Student: The target is an endonuclease from Sphingomonadaceae: MYKHVLGFAALAAGLTALAIPAEAQVRRGHAVVGRTASGQGIARWRSATREPGAATVRRGLQLSDGRGYRHERSRDYGPGHASVDRSTQFNNGRGATIARDASWGDGSFSGSRTTTLNNGDSYRRTTTATANGDGTANYSSSFTGPQGATRTVSGTVPTRR
The starting minibinder is: MPLEVNAMIIDGYLVEVYYWEELNLVVLEITDMRDPDNYIELKMDKEDTEELAKMLEELAKYV

Co-folded model of the target and the binder:
Amino acid sequence: MYKHVLGFAALAAGLTALAIPAEAQVRRGHAVVGRTASGQGIARWRSATREPGAATVRRGLQLSDGRGYRHERSRDYGPGHASVDRSTQFNNGRGATIARDASWGDGSFSGSRTTTLNNGDSYRRTTTATANGDGTANYSSSFTGPQGATRTVSGTVPTRR
Amino acid sequence: MPLEVNAMIIDGYLVEVYYWEELNLVVLEITDMRDPDNYIELKMDKEDTEELAKMLEELAKYV
């Protein structure tokens, strides 16, 4: 018995980068349209936009039977900080968003993450770590569930290198 | 709700290991503290956890 590998034949309809107005932004895109081995239509695309201190990627996949997804990731960043927003959405209505923020410097790190499901459940996490200069760091992490219950763990942890 | 959180920092990576009660899974999370978007989250059942620990323990004797 032979193993079936999902395959498709693509009519490549690549979309390349368009001319960028003003020197502060770069945009690129690509799309592939084809068929799976079973004859199922498939389209897959990706586009990206980049400018100083920010980047966004959008991508998706669509099947002719109605299944598919869309994903977006946006990042804003600079010296000692970054934030990221992600969204993944499926055609059946399931999905999630993730928002992350972090700052760091002077031997310290602080970060947060919020995950929100399309059903409304939200999970939050915060983390801090501060170097003591002796091969250890003061660590704290808090976890909050969708009902608001919160647990915090803190202590001194090893720092190697 | 995570339980028994253990953490360490290696080469600027925050390594966290904890038990997630509702899922009955062990979570290994590694975050680049200079680029926190660069992270790995690995959810492991009992067998996954035991095998990874065995692999690490066996190789530690060469260091």

Tutor: All structures and outcomes here are computed predictions, untested by experiment.

Student: Binder Leu3 rests on target Arg151, and binder Val5 on target Phe143 and Val153. Is the L3R, V5L variant predicted to bind worse?

Tutor: No, about equally. Its placement is uncertain, so the contacts offer no explanation. The starting design remains the reference.

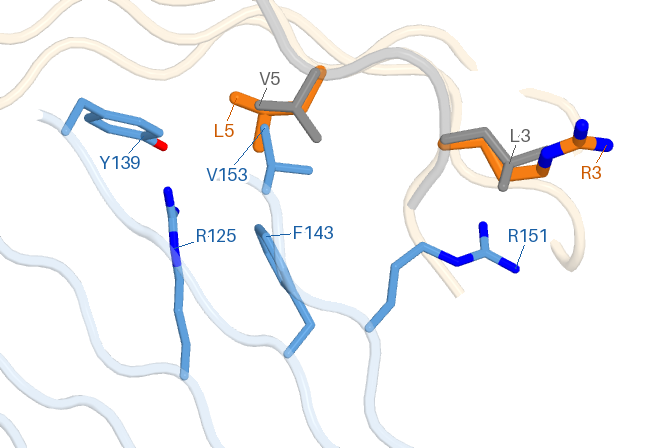
L3R and V5L near target Phe143, Arg151 and Val153, with old side chains gray, new ones orange and target residues blue. Only one of the repeated predictions is pictured each time, with dashes for its possible hydrogen bonds; the text counts only contacts that most of the models share.

Student: Binder Met33 lies against target Phe109, while binder Arg34 grazes target Trp104. Are M33L and R34D a predicted upgrade?

Tutor: No, a downgrade, with no reliable placement. Branched leucine or the reversed charge may suit these aromatic rings poorly.

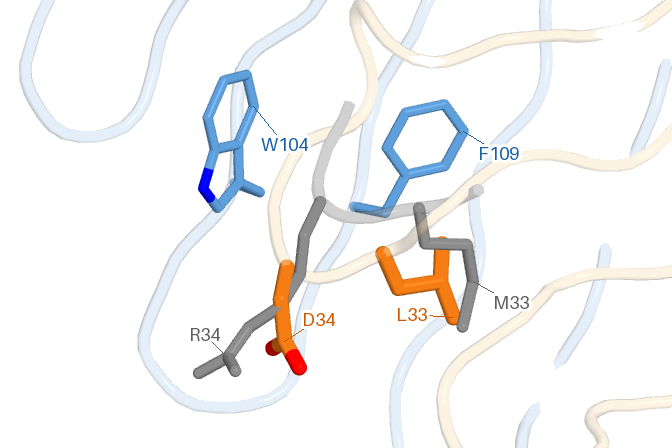
M33L and R34D with target Trp104 and Phe109.

Student: Binder Ile9 pairs its backbone with target Pro158 and Arg160 and touches Thr159. Binder Glu16 salt-bridges target Arg125 and hydrogen-bonds to Tyr139. Do I9N and E16D compromise predicted recognition?

Tutor: Yes, and the pose is doubtful. Asparagine favors strands less than isoleucine does, and aspartate may fall short of glutamate's partners.

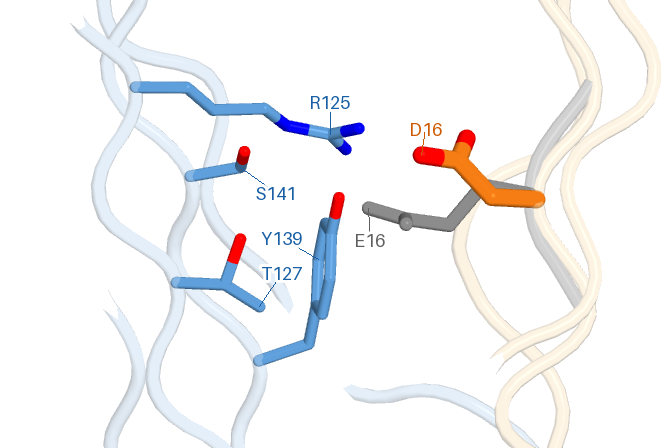
E16D, overlaid on the reference pose, with target Arg125 and Tyr139.

Student: Binder Ala7 sits against target Tyr139, near binder Ile9's backbone pairing. What's the predicted effect of A7S and I9K on binding?

Tutor: Negative. No dependable pose emerges, but both edits make this strand more polar, perhaps weakening its packing.

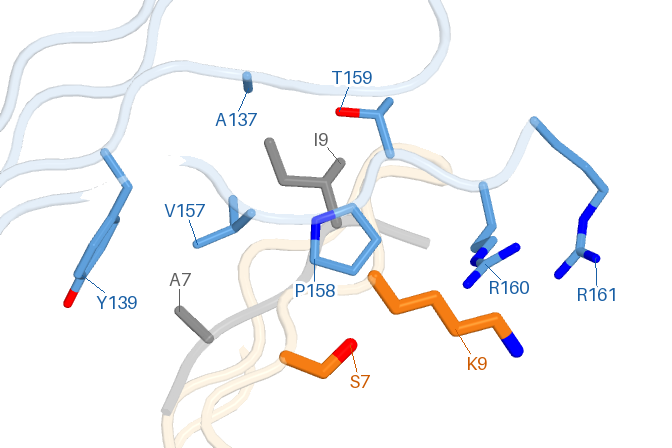
A7S and I9K, overlaid on the reference pose, with target Tyr139 and Pro158 to Arg160.

Student: Binder Glu16 and Asp35 form salt bridges with target Arg125 and Arg75, respectively. Is the E16P, D35N variant expected to bind worse?

Tutor: Yes, worse, and its position is unresolved. Both edits remove negative charge from beside arginines, and proline may also disrupt the strand.

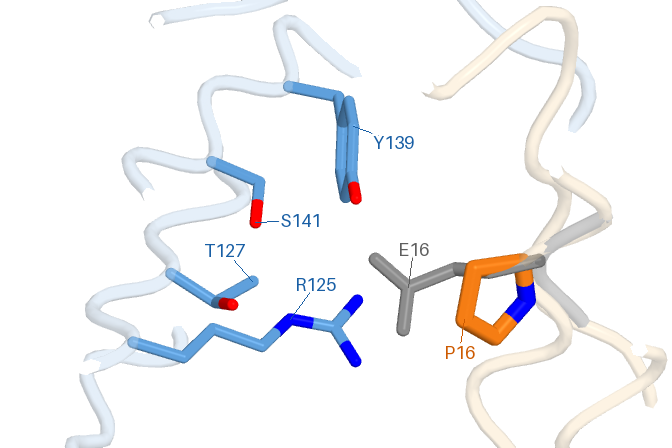
E16P with target Arg125 and Tyr139.

Student: Binder Pro2 touches target Phe143, and binder Met8 touches target Pro158. Are P2K and M8A an upgrade in predicted binding?

Tutor: No, a downgrade, without a trustworthy pose. Alanine offers less packing surface, and lysine may be unwelcome on this arginine-rich target.

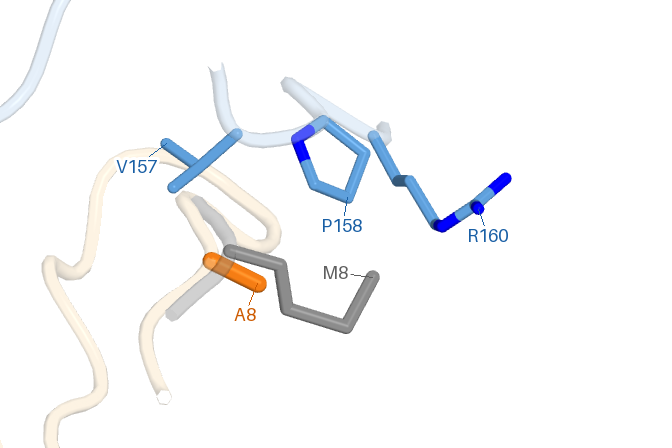
M8A with target Val157, Pro158 and Arg160.

Student: Binder Met8 and Met33 lean on target Pro158 and Phe109, respectively. Do M8I and M33E compromise modelled recognition?

Tutor: Yes. The placement is unreliable, though I suspect flexible, nonpolar methionine fits one or both spots better than a branched or charged residue.

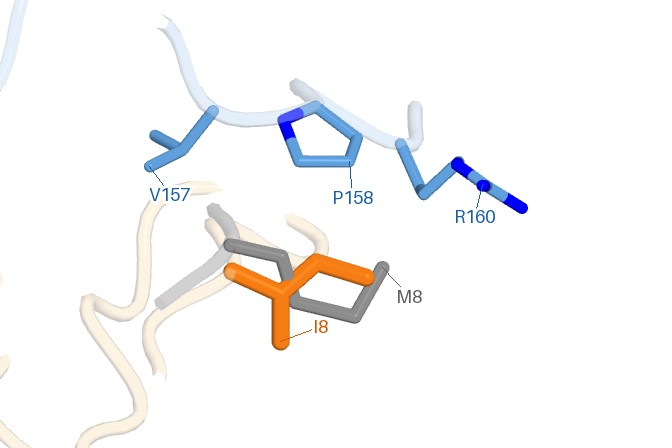
M8I with target Val157, Pro158 and Arg160.

Student: Binder Ala7 and Glu16 both meet target Tyr139. What's the predicted effect of A7W and E16M?

Tutor: Negative, with no settled pose. Tryptophan may crowd the tyrosine, and methionine cannot keep the salt bridge to target Arg125.

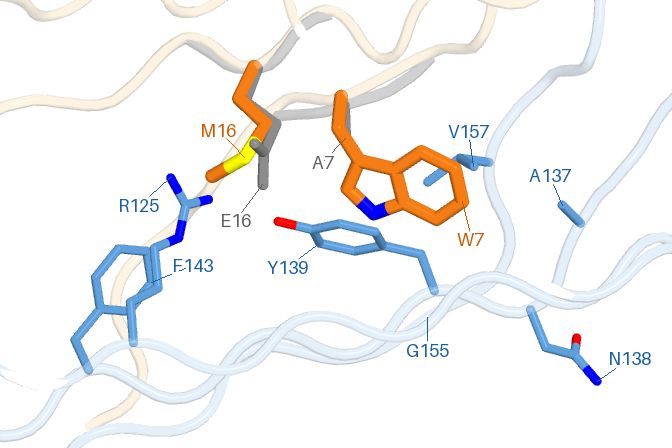
A7W and E16M, overlaid on the reference pose, with target Arg125, Tyr139 and Val157.

Student: Binder Thr31 only brushes target Arg100, as binder Arg34 does target Trp104. Is the T31Q, R34K variant predicted to bind worse?

Tutor: No, far better, and it becomes the reference. Binder Gln31 hydrogen-bonds to target Arg100, and binder Lys34 packs against target Trp104. Binder Pro36 shifts from target Trp104 and Phe109 onto Ala82, Ser83 and Arg100, while binder Asp35 loses its salt bridge. The loop probably seats better, though neither edit can be credited alone.

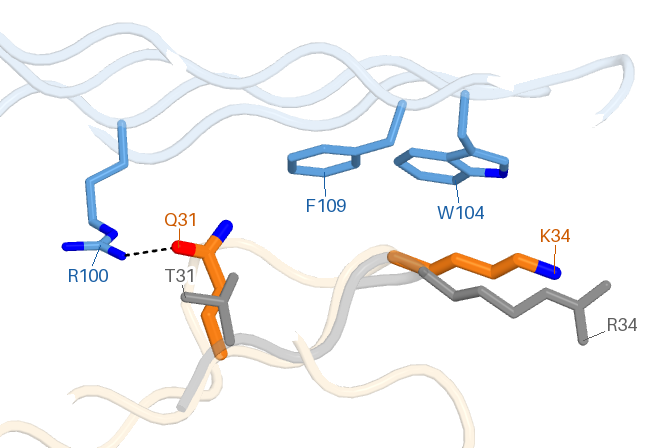
T31Q and R34K with target Arg100, Trp104 and Phe109.

Student: Binder Glu4 has no lasting contact, and binder Tyr39 rests on target Arg100. Are E4H and Y39L a predicted upgrade?

Tutor: Yes, and both carry forward. Binder His4 also has no steady partner, while binder Leu39 packs on target Arg113. Binder Gln31 loses its hydrogen bond, so the contacts don't clearly explain the gain.

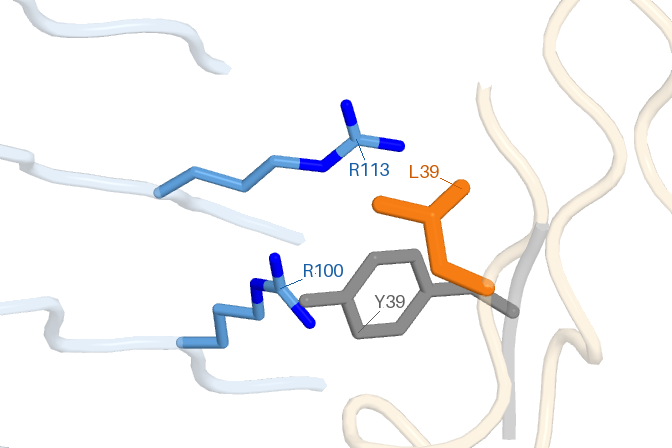
Y39L with target Arg100 and Arg113.

Student: Binder Asp11 now pairs its backbone with target Arg160 and salt-bridges Arg161, and binder Met33 still touches target Phe109. Do D11E and M33K compromise predicted recognition?

Tutor: Yes, severely. Binder Glu11 keeps the backbone pairing but loses the salt bridge, perhaps through its extra length. Binder Lys33 still reaches target Phe109, but brings charge to a nonpolar contact.

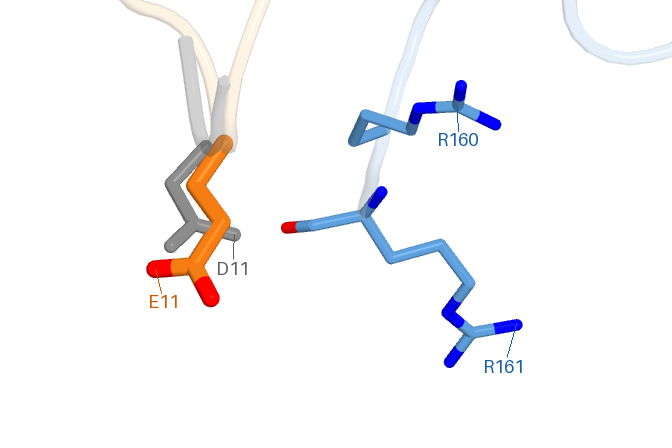
D11E with target Arg160 and Arg161.

Student: Binder Ile10 skims target Arg160, and binder Leu14 lies on target Tyr139. What's the predicted effect of I10V and L14N?

Tutor: Negative. Binder Val10 packs on target Arg160, and binder Asn14 touches and hydrogen-bonds to target Tyr139. However, binder Glu16 and Pro36 lose some packing. The new polar contacts may not repay the loss of leucine's nonpolar surface.

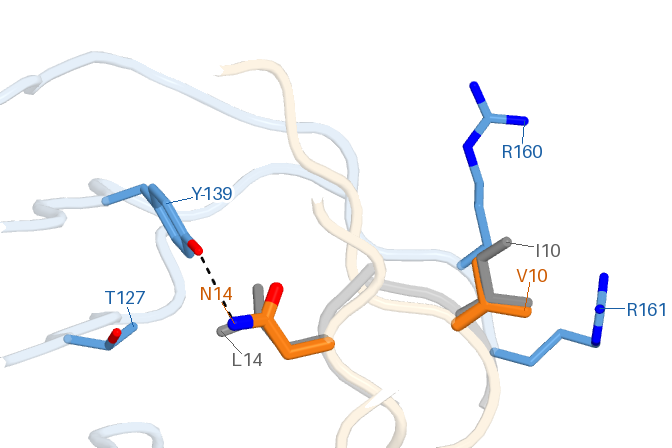
I10V and L14N with target Tyr139 and Arg160.

Student: Binder Ala7 touches target Tyr139. Binder Pro36 nestles among target Ala82, Ser83, Arg100 and Ala102, with a backbone hydrogen bond to Arg100. Is the A7E, P36E variant expected to bind worse?

Tutor: Yes, far worse, with no convincing pose. Even on this positive target, acids seem ill-suited to these snug spots, and losing proline may loosen the loop.

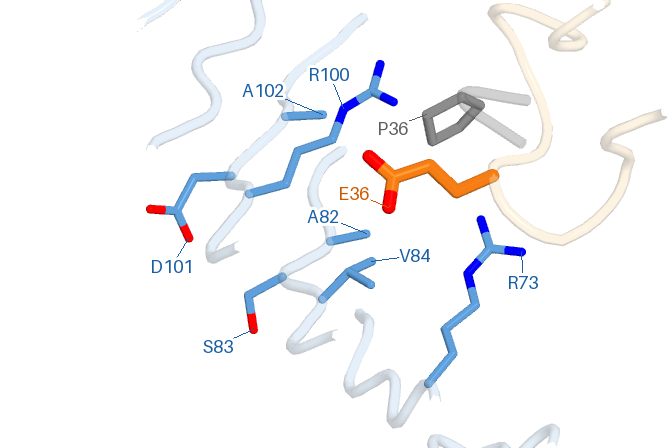
P36E with target Ala82, Ser83, Arg100 and Ala102.

Student: At those same two contacts, are A7W and P36H a predicted upgrade?

Tutor: No, a large downgrade, again without a secure placement. One or both sites may lack room for an aromatic ring.

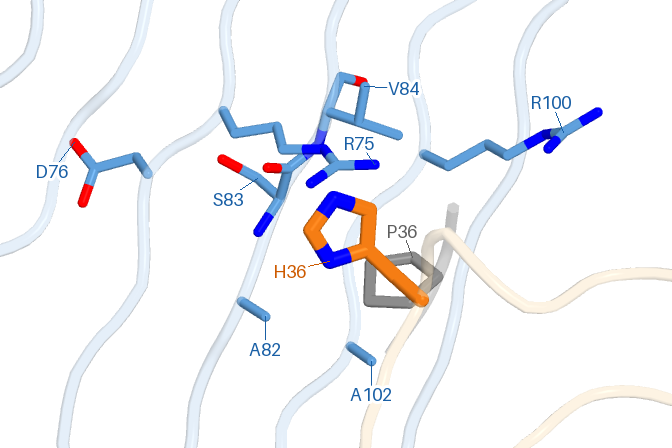
P36H, overlaid on the reference pose, with target Ala82, Val84, Arg100 and Ala102.

Student: Binder Met33 contacts target Phe109, and binder Asp37 salt-bridges target Arg73, Arg75 and Arg86 while touching Val84. Do M33L and D37H compromise predicted recognition?

Tutor: Yes, greatly, and the pose is uncertain. Histidine lacks the negative charge that probably suits this arginine cluster, though leucine may share the blame.

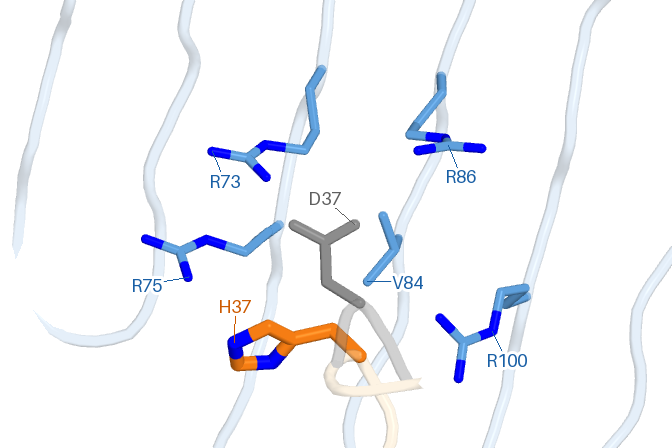
D37H with target Arg73, Arg75 and Arg86.

Student: Binder Tyr18 hardly reaches target Arg125, and binder Asp37 holds that cluster. What's the predicted effect of Y18E and D37V?

Tutor: Strongly negative. Binder Glu18 gains a salt bridge to target Arg125. Binder Val37 touches target Val84 and makes a backbone hydrogen bond to Arg100, but the cluster's salt bridges vanish, which likely outweighs the gains.

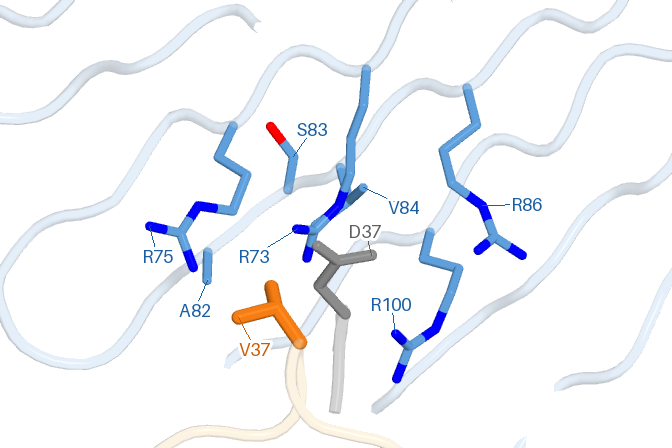
D37V with target Arg73, Arg75, Val84, Arg86 and Arg100.

Student: Binder Glu16 engages target Arg125 and Tyr139, with binder Tyr18 at the fringe. Is the E16A, Y18M variant predicted to bind worse?

Tutor: Yes, far worse. Binder Ala16 has no steady contact. Binder Met18 and Trp20 reach target Phe143, and binder Glu41 salt-bridges target Arg113, but these apparently cannot replace glutamate's network and the packing lost elsewhere.

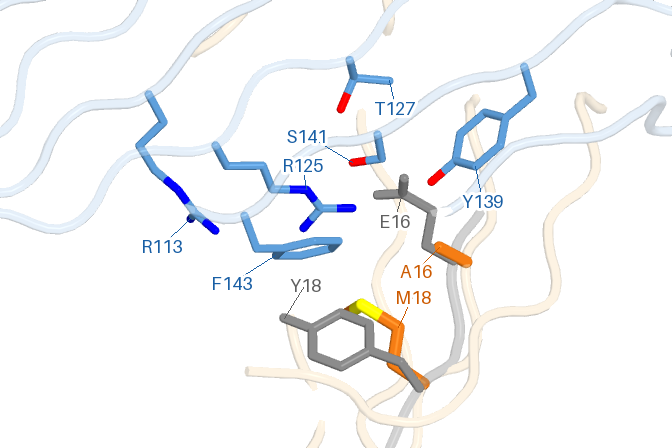
E16A and Y18M with target Arg125, Tyr139 and Phe143.

Student: Binder Leu3 rests on target Arg151, and binder Glu29 salt-bridges target Arg113 and Arg125. Are L3R and E29D a predicted upgrade?

Tutor: Yes, and this is the new reference. Binder Asp29 keeps its salt bridges, and binder Arg3 packs on target Arg151 despite their like charges. Binder Glu16 trades packing on target Tyr139 for a hydrogen bond to Ser141, and binder Leu39 reaches target Arg100. The shorter acid may allow a closer fit, but neither edit is tested alone.

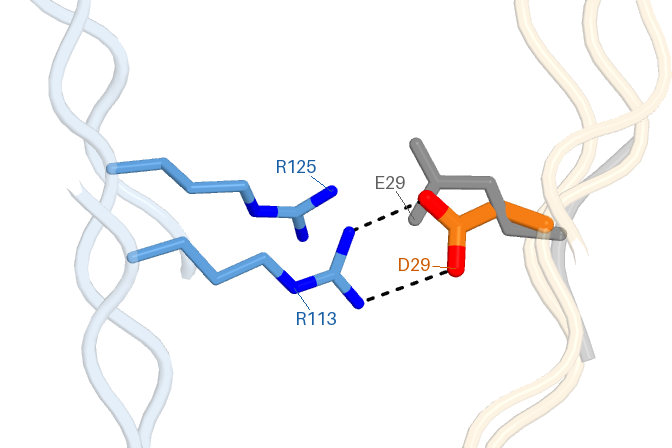
E29D with target Arg113 and Arg125.

Student: Binder Glu16 now links target Arg125, Tyr139 and Ser141, and binder Leu39 touches target Arg100 and Arg113. Do E16I and L39F compromise predicted recognition?

Tutor: Yes. Binder Ile16 only grazes those partners, and binder Phe39 keeps just target Arg100. Every variant replacing binder Glu16 fares worse, suggesting its charge and reach matter, although each carries another edit too.

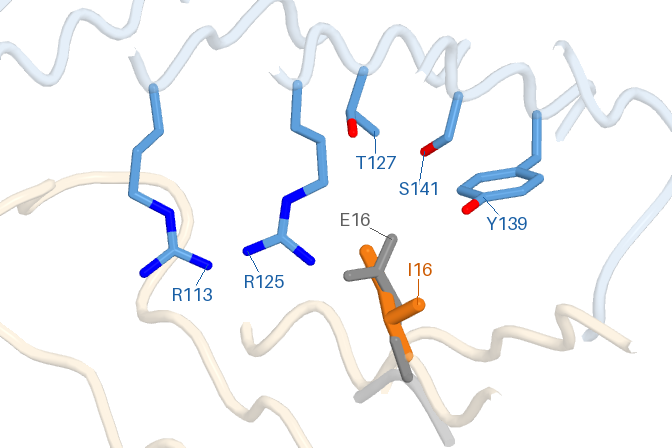
E16I with target Arg125, Tyr139 and Ser141.

Student: Which design comes out best?

Tutor: Predicted to bind far better than the start, with a confidently modelled interface, it carries L3R, E4H, E29D, T31Q, R34K and Y39L: MPRHVNAMIIDGYLVEVYYWEELNLVVLDIQDMKDPDNLIELKMDKEDTEELAKMLEELAKYV

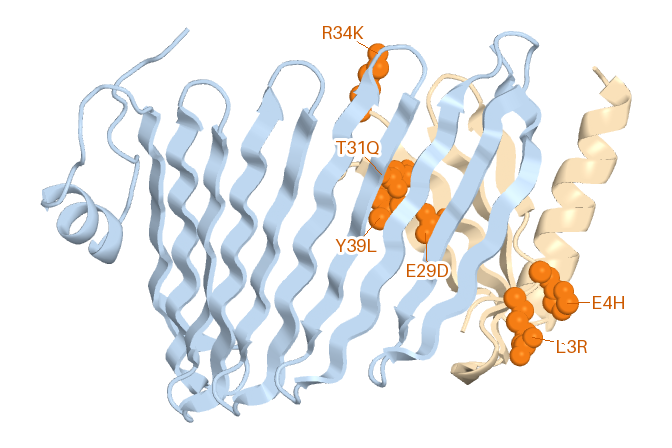
The final complex, with the target pale blue, the binder pale orange and side chains that differ from the start as orange spheres.

Student: What does this target want from a binder?

Tutor: The predictions favor well-placed acids facing its arginines: binder Asp37 at target Arg73 and Arg86, binder Asp29 at target Arg113 and Arg125, binder Glu16 at target Arg125, and binder Asp11 at target Arg161. Length appears to matter as well as charge.

They also favor backbone pairing from binder Ile9 and Asp11 to the target's Pro158 to Arg160 stretch. Nonpolar packing completes the fit: small Ala7 and larger Leu14 on target Tyr139, Met8 on target Pro158, Met33 on target Phe109, and compact Pro36 near target Ala82 and Ala102. Binder Gln31, which finally hydrogen-bonds to target Arg113, and Lys34 on target Trp104 together bring the largest predicted gain.

The predictions argue against neutralizing those acids, adding bulk or charge at binder positions 7 and 36, or making the nonpolar contacts polar. Since the edits come in pairs, each preference for a single position remains an inference.